# Mutating an antibody Fv against a Flavobacterium oxidoreductase

The target was an SDR family NAD(P)-dependent oxidoreductase from Flavobacterium, possibly a single domain of it.

Target sequence: MEKNTINTILITGGAGFIGSNLCEYFLSKGNKVVCLDNFATGHRHNLKDFIDHPNFLLIEGDIRNPADCEKAVQ

Starting heavy (HC) and light (LC) variable domains, each numbered sequentially: VH: EVQLVESGGGLVQPGGSLRLSCAASGFSVSSAQIHWVRQSPGKGLEWVARIELQNDIRRYADSVKGRFTISADTSKNTAYLQMNSLRAEDTAIYYCSRPDWTPSGLNVYWGQGTLVTVSS VL: DIQMTQSPILLSASVGDRVTITCRASQDVGYFLAWYQQRTNGSPRLLIYSADNLASGVPSRFSGSRSGTDFTLTISSLQPEDIADYYCQQYNSATLTFGAGTKVEIK

Predicted structure:
Amino acid sequence: MEKNTINTILITGGAGFIGSNLCEYFLSKGNKVVCLDNFATGHRHNLKDFIDHPNFLLIEGDIRNPADCEKAVQ
Amino acid sequence: EVQLVESGGGLVQPGGSLRLSCAASGFSVSSAQIHWVRQSPGKGLEWVARIELQNDIRRYADSVKGRFTISADTSKNTAYLQMNSLRAEDTAIYYCSRPDWTPSGLNVYWGQGTLVTVSS
Amino acid sequence: DIQMTQSPILLSASVGDRVTITCRASQDVGYFLAWYQQRTNGSPRLLIYSADNLASGVPSRFSGSRSGTDFTLTISSLQPEDIADYYCQQYNSATLTFGAGTKVEIK
Repeated sequence: MEKNTINTILITGGAGFIGSNLCEYFLSKGNKVVCLDNFATGHRHNLKDFIDHPNFLLIEGDIRNPADCEKAVQ
Repeated sequence: EVQLVESGGGLVQPGGSLRLSCAASGFSVSSAQIHWVRQSPGKGLEWVARIELQNDIRRYADSVKGRFTISADTSKNTAYLQMNSLRAEDTAIYYCSRPDWTPSGLNVYWGQGTLVTVSS
Repeated sequence: DIQMTQSPILLSASVGDRVTITCRASQDVGYFLAWYQQRTNGSPRLLIYSADNLASGVPSRFSGSRSGTDFTLTISSLQPEDIADYYCQQYNSATLTFGAGTKVEIK
């Protein structure tokens, strides 16, 4: 019997169209979701339905910045 | 080791105010989610409020909204619950708690609680 | 707020019995449902998170399940140390809510 695996999931670009749907999907499965986005192409309104979710964490940052990446994988 | 220690409970008259403290050790309140949960003989456990400093989020149960304010002081690593316009139904043991996701899953840490009695 | 309707309020059973506690959410909470145990004079203890995941250090006789908005905590073989109050809690929305609790006792 396969059990649902629960993890902390990092979605880079999570405020984009595809990324935000991935955030919502993994949240719906009971995961903690961390979204790292610099908002170059992403939009805050894509996150509005789950931004307040207790298991959702938004980090405004850039994957090219090591400090932002370390914060996201904590 | 992670610890949460509540303080500031006591006896207060209806309409009064009281501030509870949740002193944290073993983690930083600036990067954590802190909750207040209360328990009364007639109602069991009731979630009251949460704070997430990292995303500037403060949320409250409808029963306390407008009367209670959650806050935190990162220099003291302490969360607070300011309770105003207290009513008899606010009488409870108040816990602070911290959910913490680890590689092995979710852990939730609790303090031992502090008693608030609202009575004339 | 999402209401959590928990039943029964009181459950009396014998040692070794299979016991089941149910919790219904007033709207979809996905898998964001926890079960807590609280013994007399103790703080709450997490038993189950994400509806069906056993928390660390919790005996395998405890299990959780989900069917839509209906959630179940099962103790496969009740032990004397399982005398406690049990609470479900949804954590899917901006505000969190507990069920009213179930007192489990040995008859």

All structures and binding outcomes here were computed predictions, not measurements.

## HC Gln54Glu

HC Gln54, in CDR-H2, rested against target Leu57. Mutating it to glutamate left the Fv a stronger predicted binder. The new side chain kept Leu57, reached target Ile59 and formed a salt bridge with target Lys71. Adding a charge opposite that lysine, with little change in shape, probably explained the gain. This mutant became the working design.

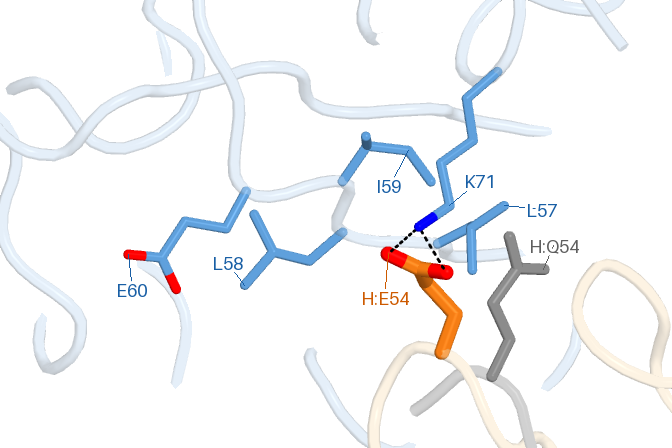
HC Gln54Glu near target Leu57, Ile59 and Lys71, with the old side chain gray, the new one orange and target residues blue. Dashes in these pictures mark polar contacts in a single prediction; a bond that most other predictions lack is treated as absent in the text.

## HC Arg50Trp and LC Phe32Asn

HC Arg50 hydrogen-bonded to the backbone of target Asp52 and touched Pro54, while LC Phe32 lay against target Leu27, Gly30, His53 and Asn55. Together, the mutations were predicted to enhance affinity.

The tryptophan covered target Asp52 and Pro54, and the asparagine hydrogen-bonded to target His53 and the Leu27 backbone. LC Tyr31 gained a backbone-to-backbone hydrogen bond with target Ser28, and HC Trp101 bonded to target Asn55, although LC Asn92 lost its bond to His53. An indole suits a proline ring and an amide suits exposed polar groups, but neither mutation could be credited alone. Both entered the working design.

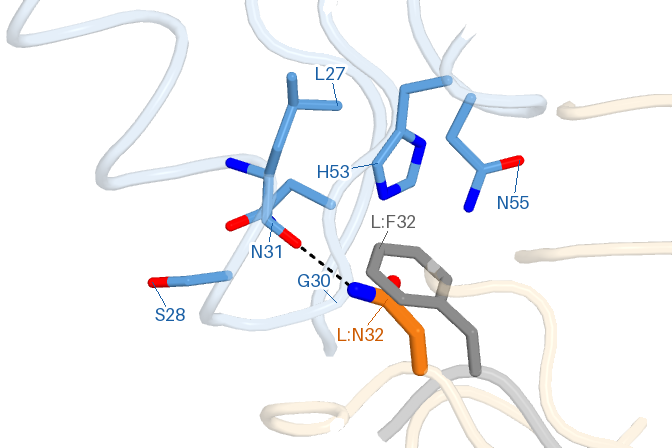
LC Phe32Asn among target Leu27, Gly30, His53 and Asn55.

## HC Ile57His and LC Asn92Asp

HC Ile57 leaned on target Asp52, and LC Asn92 now only grazed target His53. This mutant left the modelled hold on the target far looser than the working design's and was dropped. It could not be placed reliably, so the cause was unclear. Lost packing or the added negative charge might have contributed.

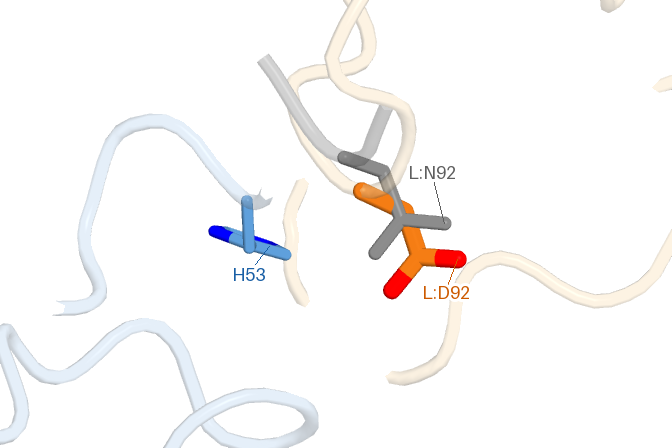
LC Asn92Asp beside target His53.

## HC Val29Ile and LC Ala94Lys

HC Val29 had no consistent partner on the target, whereas LC Ala94 touched target Asp52. According to the model, this pair probably impaired recognition. The isoleucine still made no lasting contact, and the lysine lay against Asp52 without forming a salt bridge. The contacts did not explain the loss, and neither mutation was kept.

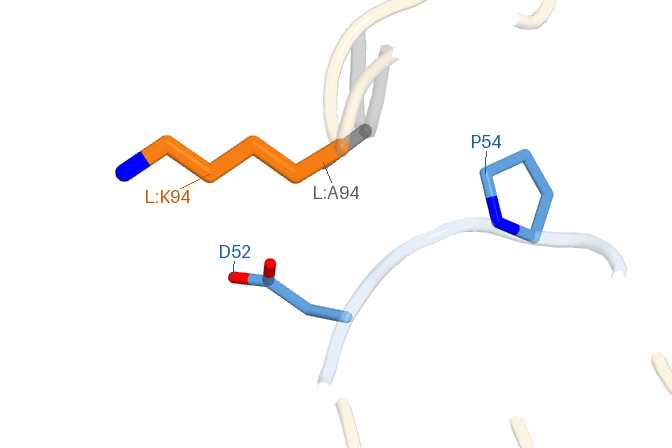
LC Ala94Lys near target Asp52 and Pro54.

## HC Asn55Glu

HC Asn55 touched target Leu58, a strand residue, and hydrogen-bonded to its backbone. With glutamate here, the predicted hold loosened sharply and no dependable binding mode emerged. Glutamate is longer and cannot donate a side-chain hydrogen bond, so it probably could not meet the strand as asparagine did. The asparagine stayed.

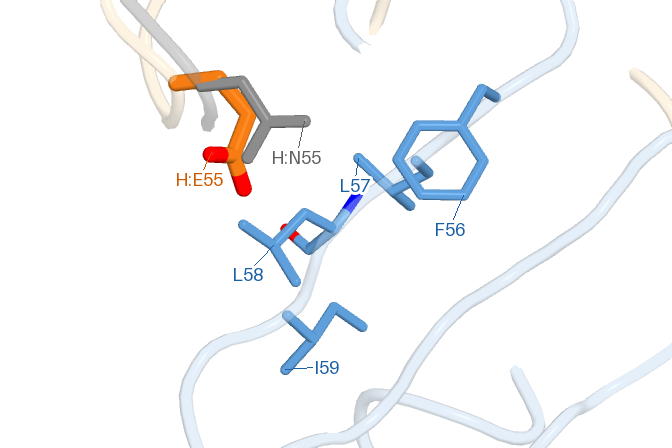
HC Asn55Glu laid onto the earlier design's pose, beside target Phe56 to Ile59.

## HC Ile57Val and LC Ala94Tyr

HC Ile57 and LC Ala94 both sat against target Asp52. Mutating them left the Fv a much weaker predicted binder, of uncertain orientation, and the mutant was discarded. Valine may have given up packing, or tyrosine may have crowded the target loop; the effects could not be separated.

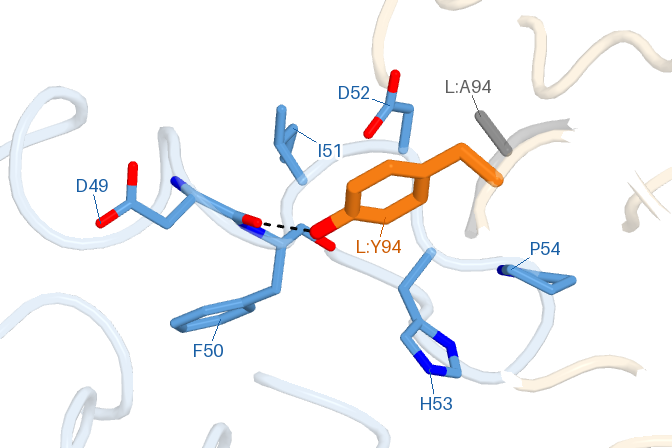
LC Ala94Tyr beside the target loop from Asp49 to Pro54.

## LC Gly30Val

LC Gly30, in CDR-L1, just brushed target Ser28. The valine mutant was predicted to reduce affinity greatly. Valine made fuller contact with Ser28, but neighboring LC Tyr31 lost its backbone hydrogen bond to that residue. A beta-branched side chain may have been incompatible with the loop conformation that the bond required. The working design was unchanged.

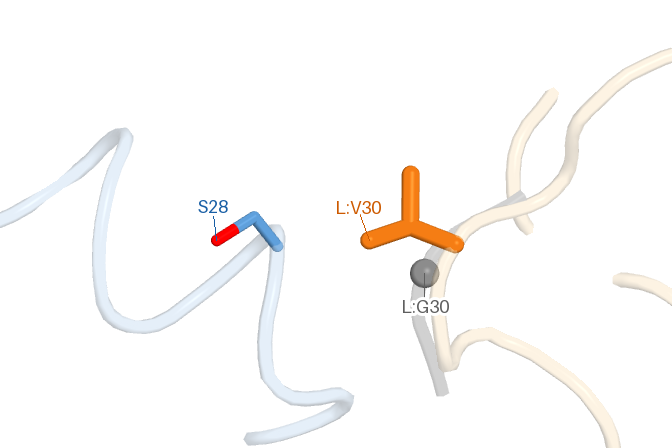
LC Gly30Val next to target Ser28.

## HC Arg59Asn and LC Asp52Gln

HC Arg59 lay along target Asp52 and formed a salt bridge with it. The antibody's own LC Asp52 touched target Lys3 and shared a backbone hydrogen bond with it. The mutations left the computed grip far looser than the working design's. The asparagine scarcely reached target Asp52, and the glutamine found no stable partner. Each removed a charge facing an opposite one, so either could have been responsible, and both were rejected.

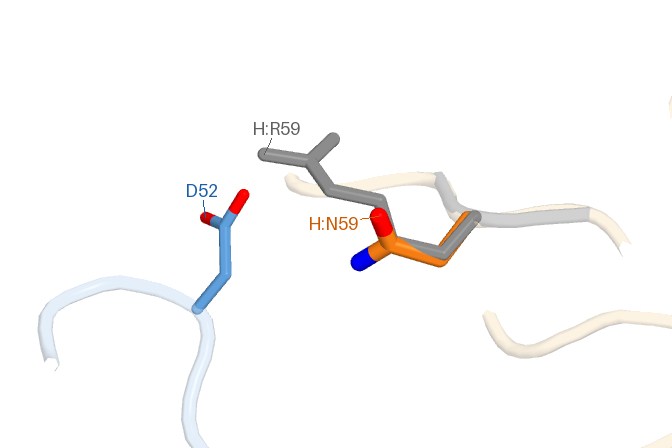
HC Arg59Asn opposite target Asp52.

## LC Tyr91Met and LC Ala94Val

In CDR-L3, LC Tyr91 rested on target Asn55 and LC Ala94 on target Asp52. The model suggested that this mutant probably recognized the target less well. Methionine only skimmed target His53 and Pro54, while valine kept the Asp52 contact. The larger residue at LC 94 might have kept the loop from settling, though the contacts did not establish this. The pair was set aside.

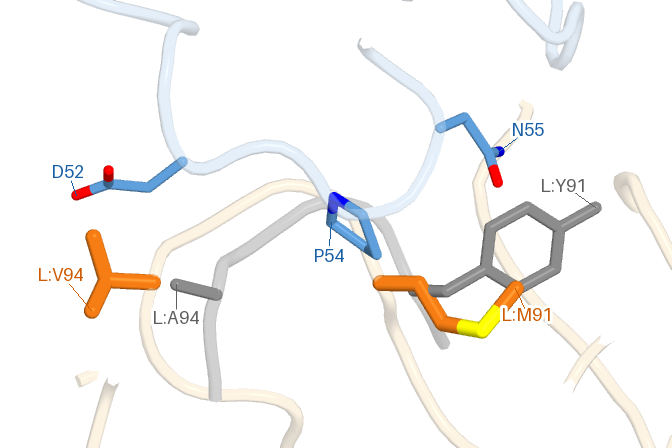
LC Tyr91Met and LC Ala94Val near target Asp52, Pro54 and Asn55.

## HC Arg59Phe and LC Tyr91Val

HC Arg59 supplied the salt bridge to target Asp52, and LC Tyr91 contacted target Asn55. With both mutated, the predicted hold slackened drastically, and the complex had no trustworthy arrangement. Phenylalanine could not pair with the carboxylate, and valine was perhaps too short to reach the target. Neither was retained.

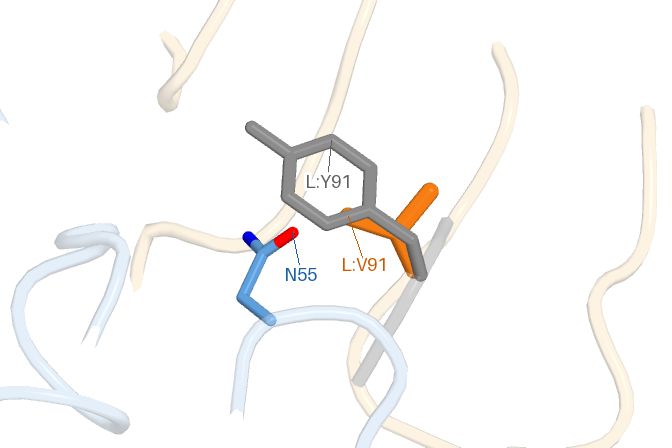
LC Tyr91Val laid onto the earlier design's pose, near target Asn55.

## HC Asn55Pro and HC Pro103Ser

HC Asn55 bonded to the backbone of target Leu58, and HC Pro103, in CDR-H3, made a backbone hydrogen bond with target Asn7. These mutations left the Fv a far weaker binder in the model, without a credible placement, and were abandoned. Proline lacks asparagine's amide, and serine may have made CDR-H3 more flexible.

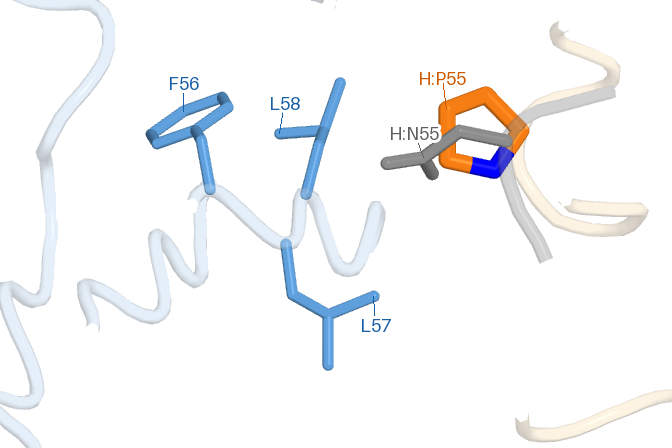
HC Asn55Pro beside target Phe56, Leu57 and Leu58.

## LC Tyr49Ser

The framework residue LC Tyr49 lightly touched target Thr5 and Ile6. Serine here was predicted to lower affinity, and it made no persistent target contact. Even at the periphery, the tyrosine's reach or its support of nearby loops apparently mattered, so it remained.

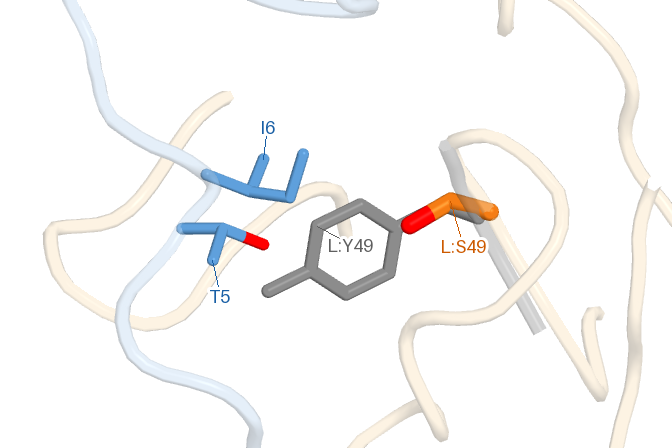
LC Tyr49Ser near target Thr5 and Ile6.

## HC Gln33Ser and LC Tyr49Leu

HC Gln33 touched target Pro54 and hydrogen-bonded to its backbone, while LC Tyr49 skirted target Thr5 and Ile6. This mutant's modelled hold was looser than the working design's. Leucine nestled against Ile6, and LC Tyr31 and LC Asp52 picked up target Asn4, but the serine fell short of Pro54. The lost hydrogen bond, the lost tyrosine or both probably outweighed those additions. The mutant was not pursued.

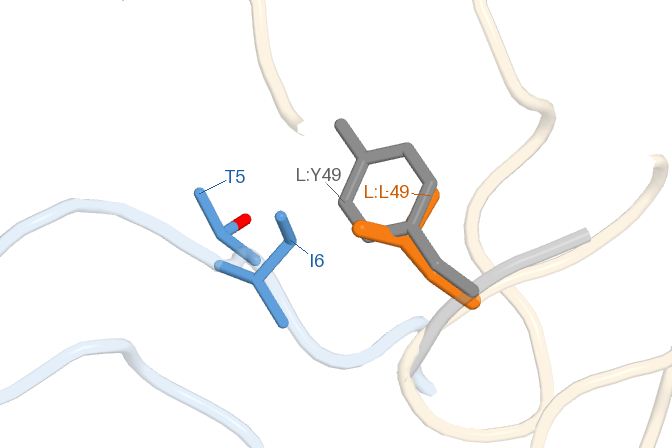
LC Tyr49Leu near target Thr5 and Ile6.

## HC Asn55Trp and LC Ser50Leu

Both original residues hydrogen-bonded to target backbone, HC Asn55 at Leu58 and LC Ser50 at Gly30. According to the model, mutating them probably impaired recognition severely, and no convincing complex resulted. Bulky, largely nonpolar side chains were unlikely to reproduce those close polar contacts. Neither was adopted.

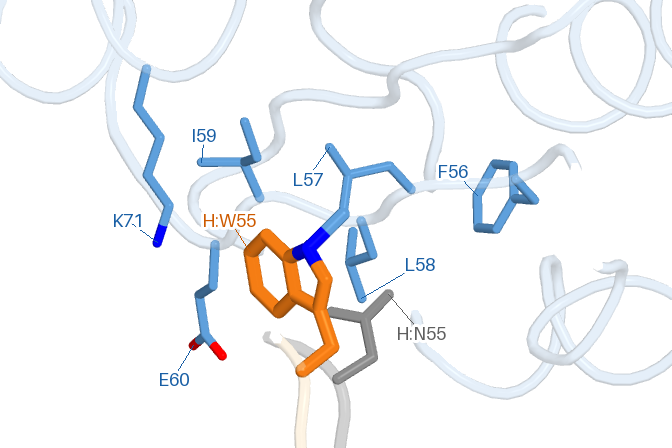
HC Asn55Trp near target Phe56 to Glu60 and Lys71.

## LC Gly30Asn and LC Tyr91Met

LC Gly30 lay at the edge of target Ser28, and LC Tyr91 against target Asn55. With these mutations, the predicted hold tightened, and both joined the working design.

The asparagine contacted Ser28 while LC Tyr31 kept its backbone bond, perhaps because asparagine adopts glycine-like conformations more readily than valine does. Methionine settled onto target Pro54, and LC Asn32 replaced HC Trp101 as the hydrogen-bond partner of target Asn55. Since LC Tyr91Met had fared worse alongside LC Ala94Val, its own contribution remained uncertain.

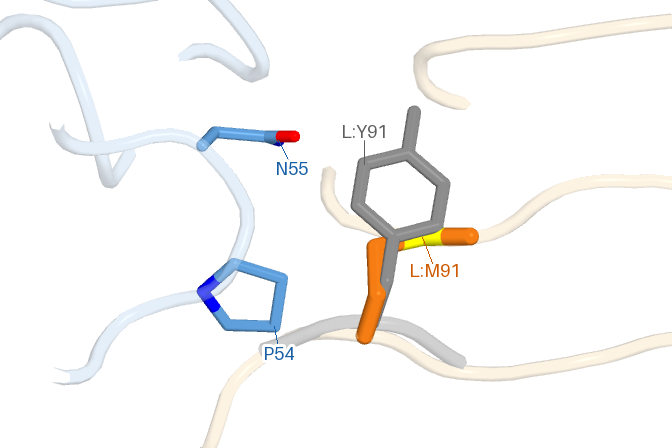
LC Tyr91Met beside target Pro54 and Asn55.

## What the predictions favored against this target

The best design carried HC Arg50Trp, HC Gln54Glu, LC Gly30Asn, LC Phe32Asn and LC Tyr91Met. It was predicted to bind far better than the starting Fv, although its interface was modelled with only moderate confidence.

Final sequences: VH: EVQLVESGGGLVQPGGSLRLSCAASGFSVSSAQIHWVRQSPGKGLEWVAWIELENDIRRYADSVKGRFTISADTSKNTAYLQMNSLRAEDTAIYYCSRPDWTPSGLNVYWGQGTLVTVSS VL: DIQMTQSPILLSASVGDRVTITCRASQDVNYNLAWYQQRTNGSPRLLIYSADNLASGVPSRFSGSRSGTDFTLTISSLQPEDIADYYCQQMNSATLTFGAGTKVEIK

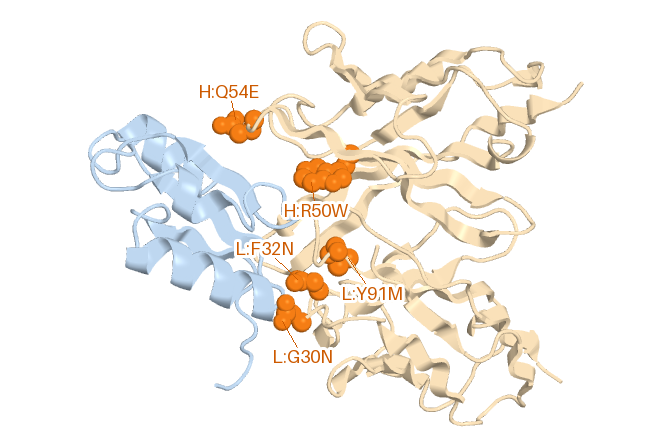
The final complex, with the target pale blue, the Fv pale orange and side chains differing from the start as orange spheres.

The predictions favored opposite charges facing target Lys71 and Asp52, supplied by HC Glu54 and HC Arg59, and nonpolar cover for target Pro54 from HC Trp50, LC Met91 and LC Leu96. They also favored polar side chains that reached exposed target backbone: HC Asn55 at Leu58, HC Gln33 at Pro54, LC Asn32 at Leu27 and LC Ser50 at Gly30. Near the target's N terminus, tyrosine was preferred at LC 49, where it ended up bonded to target Asn7.

The clearest changes to avoid, each tested alone, were glutamate at HC 55, valine at LC 30 and serine at LC 49. Every mutant that replaced HC Asn55, HC Ile57 or HC Arg59, or enlarged LC Ala94, also lost predicted affinity, though most carried a second mutation that could have shared the blame.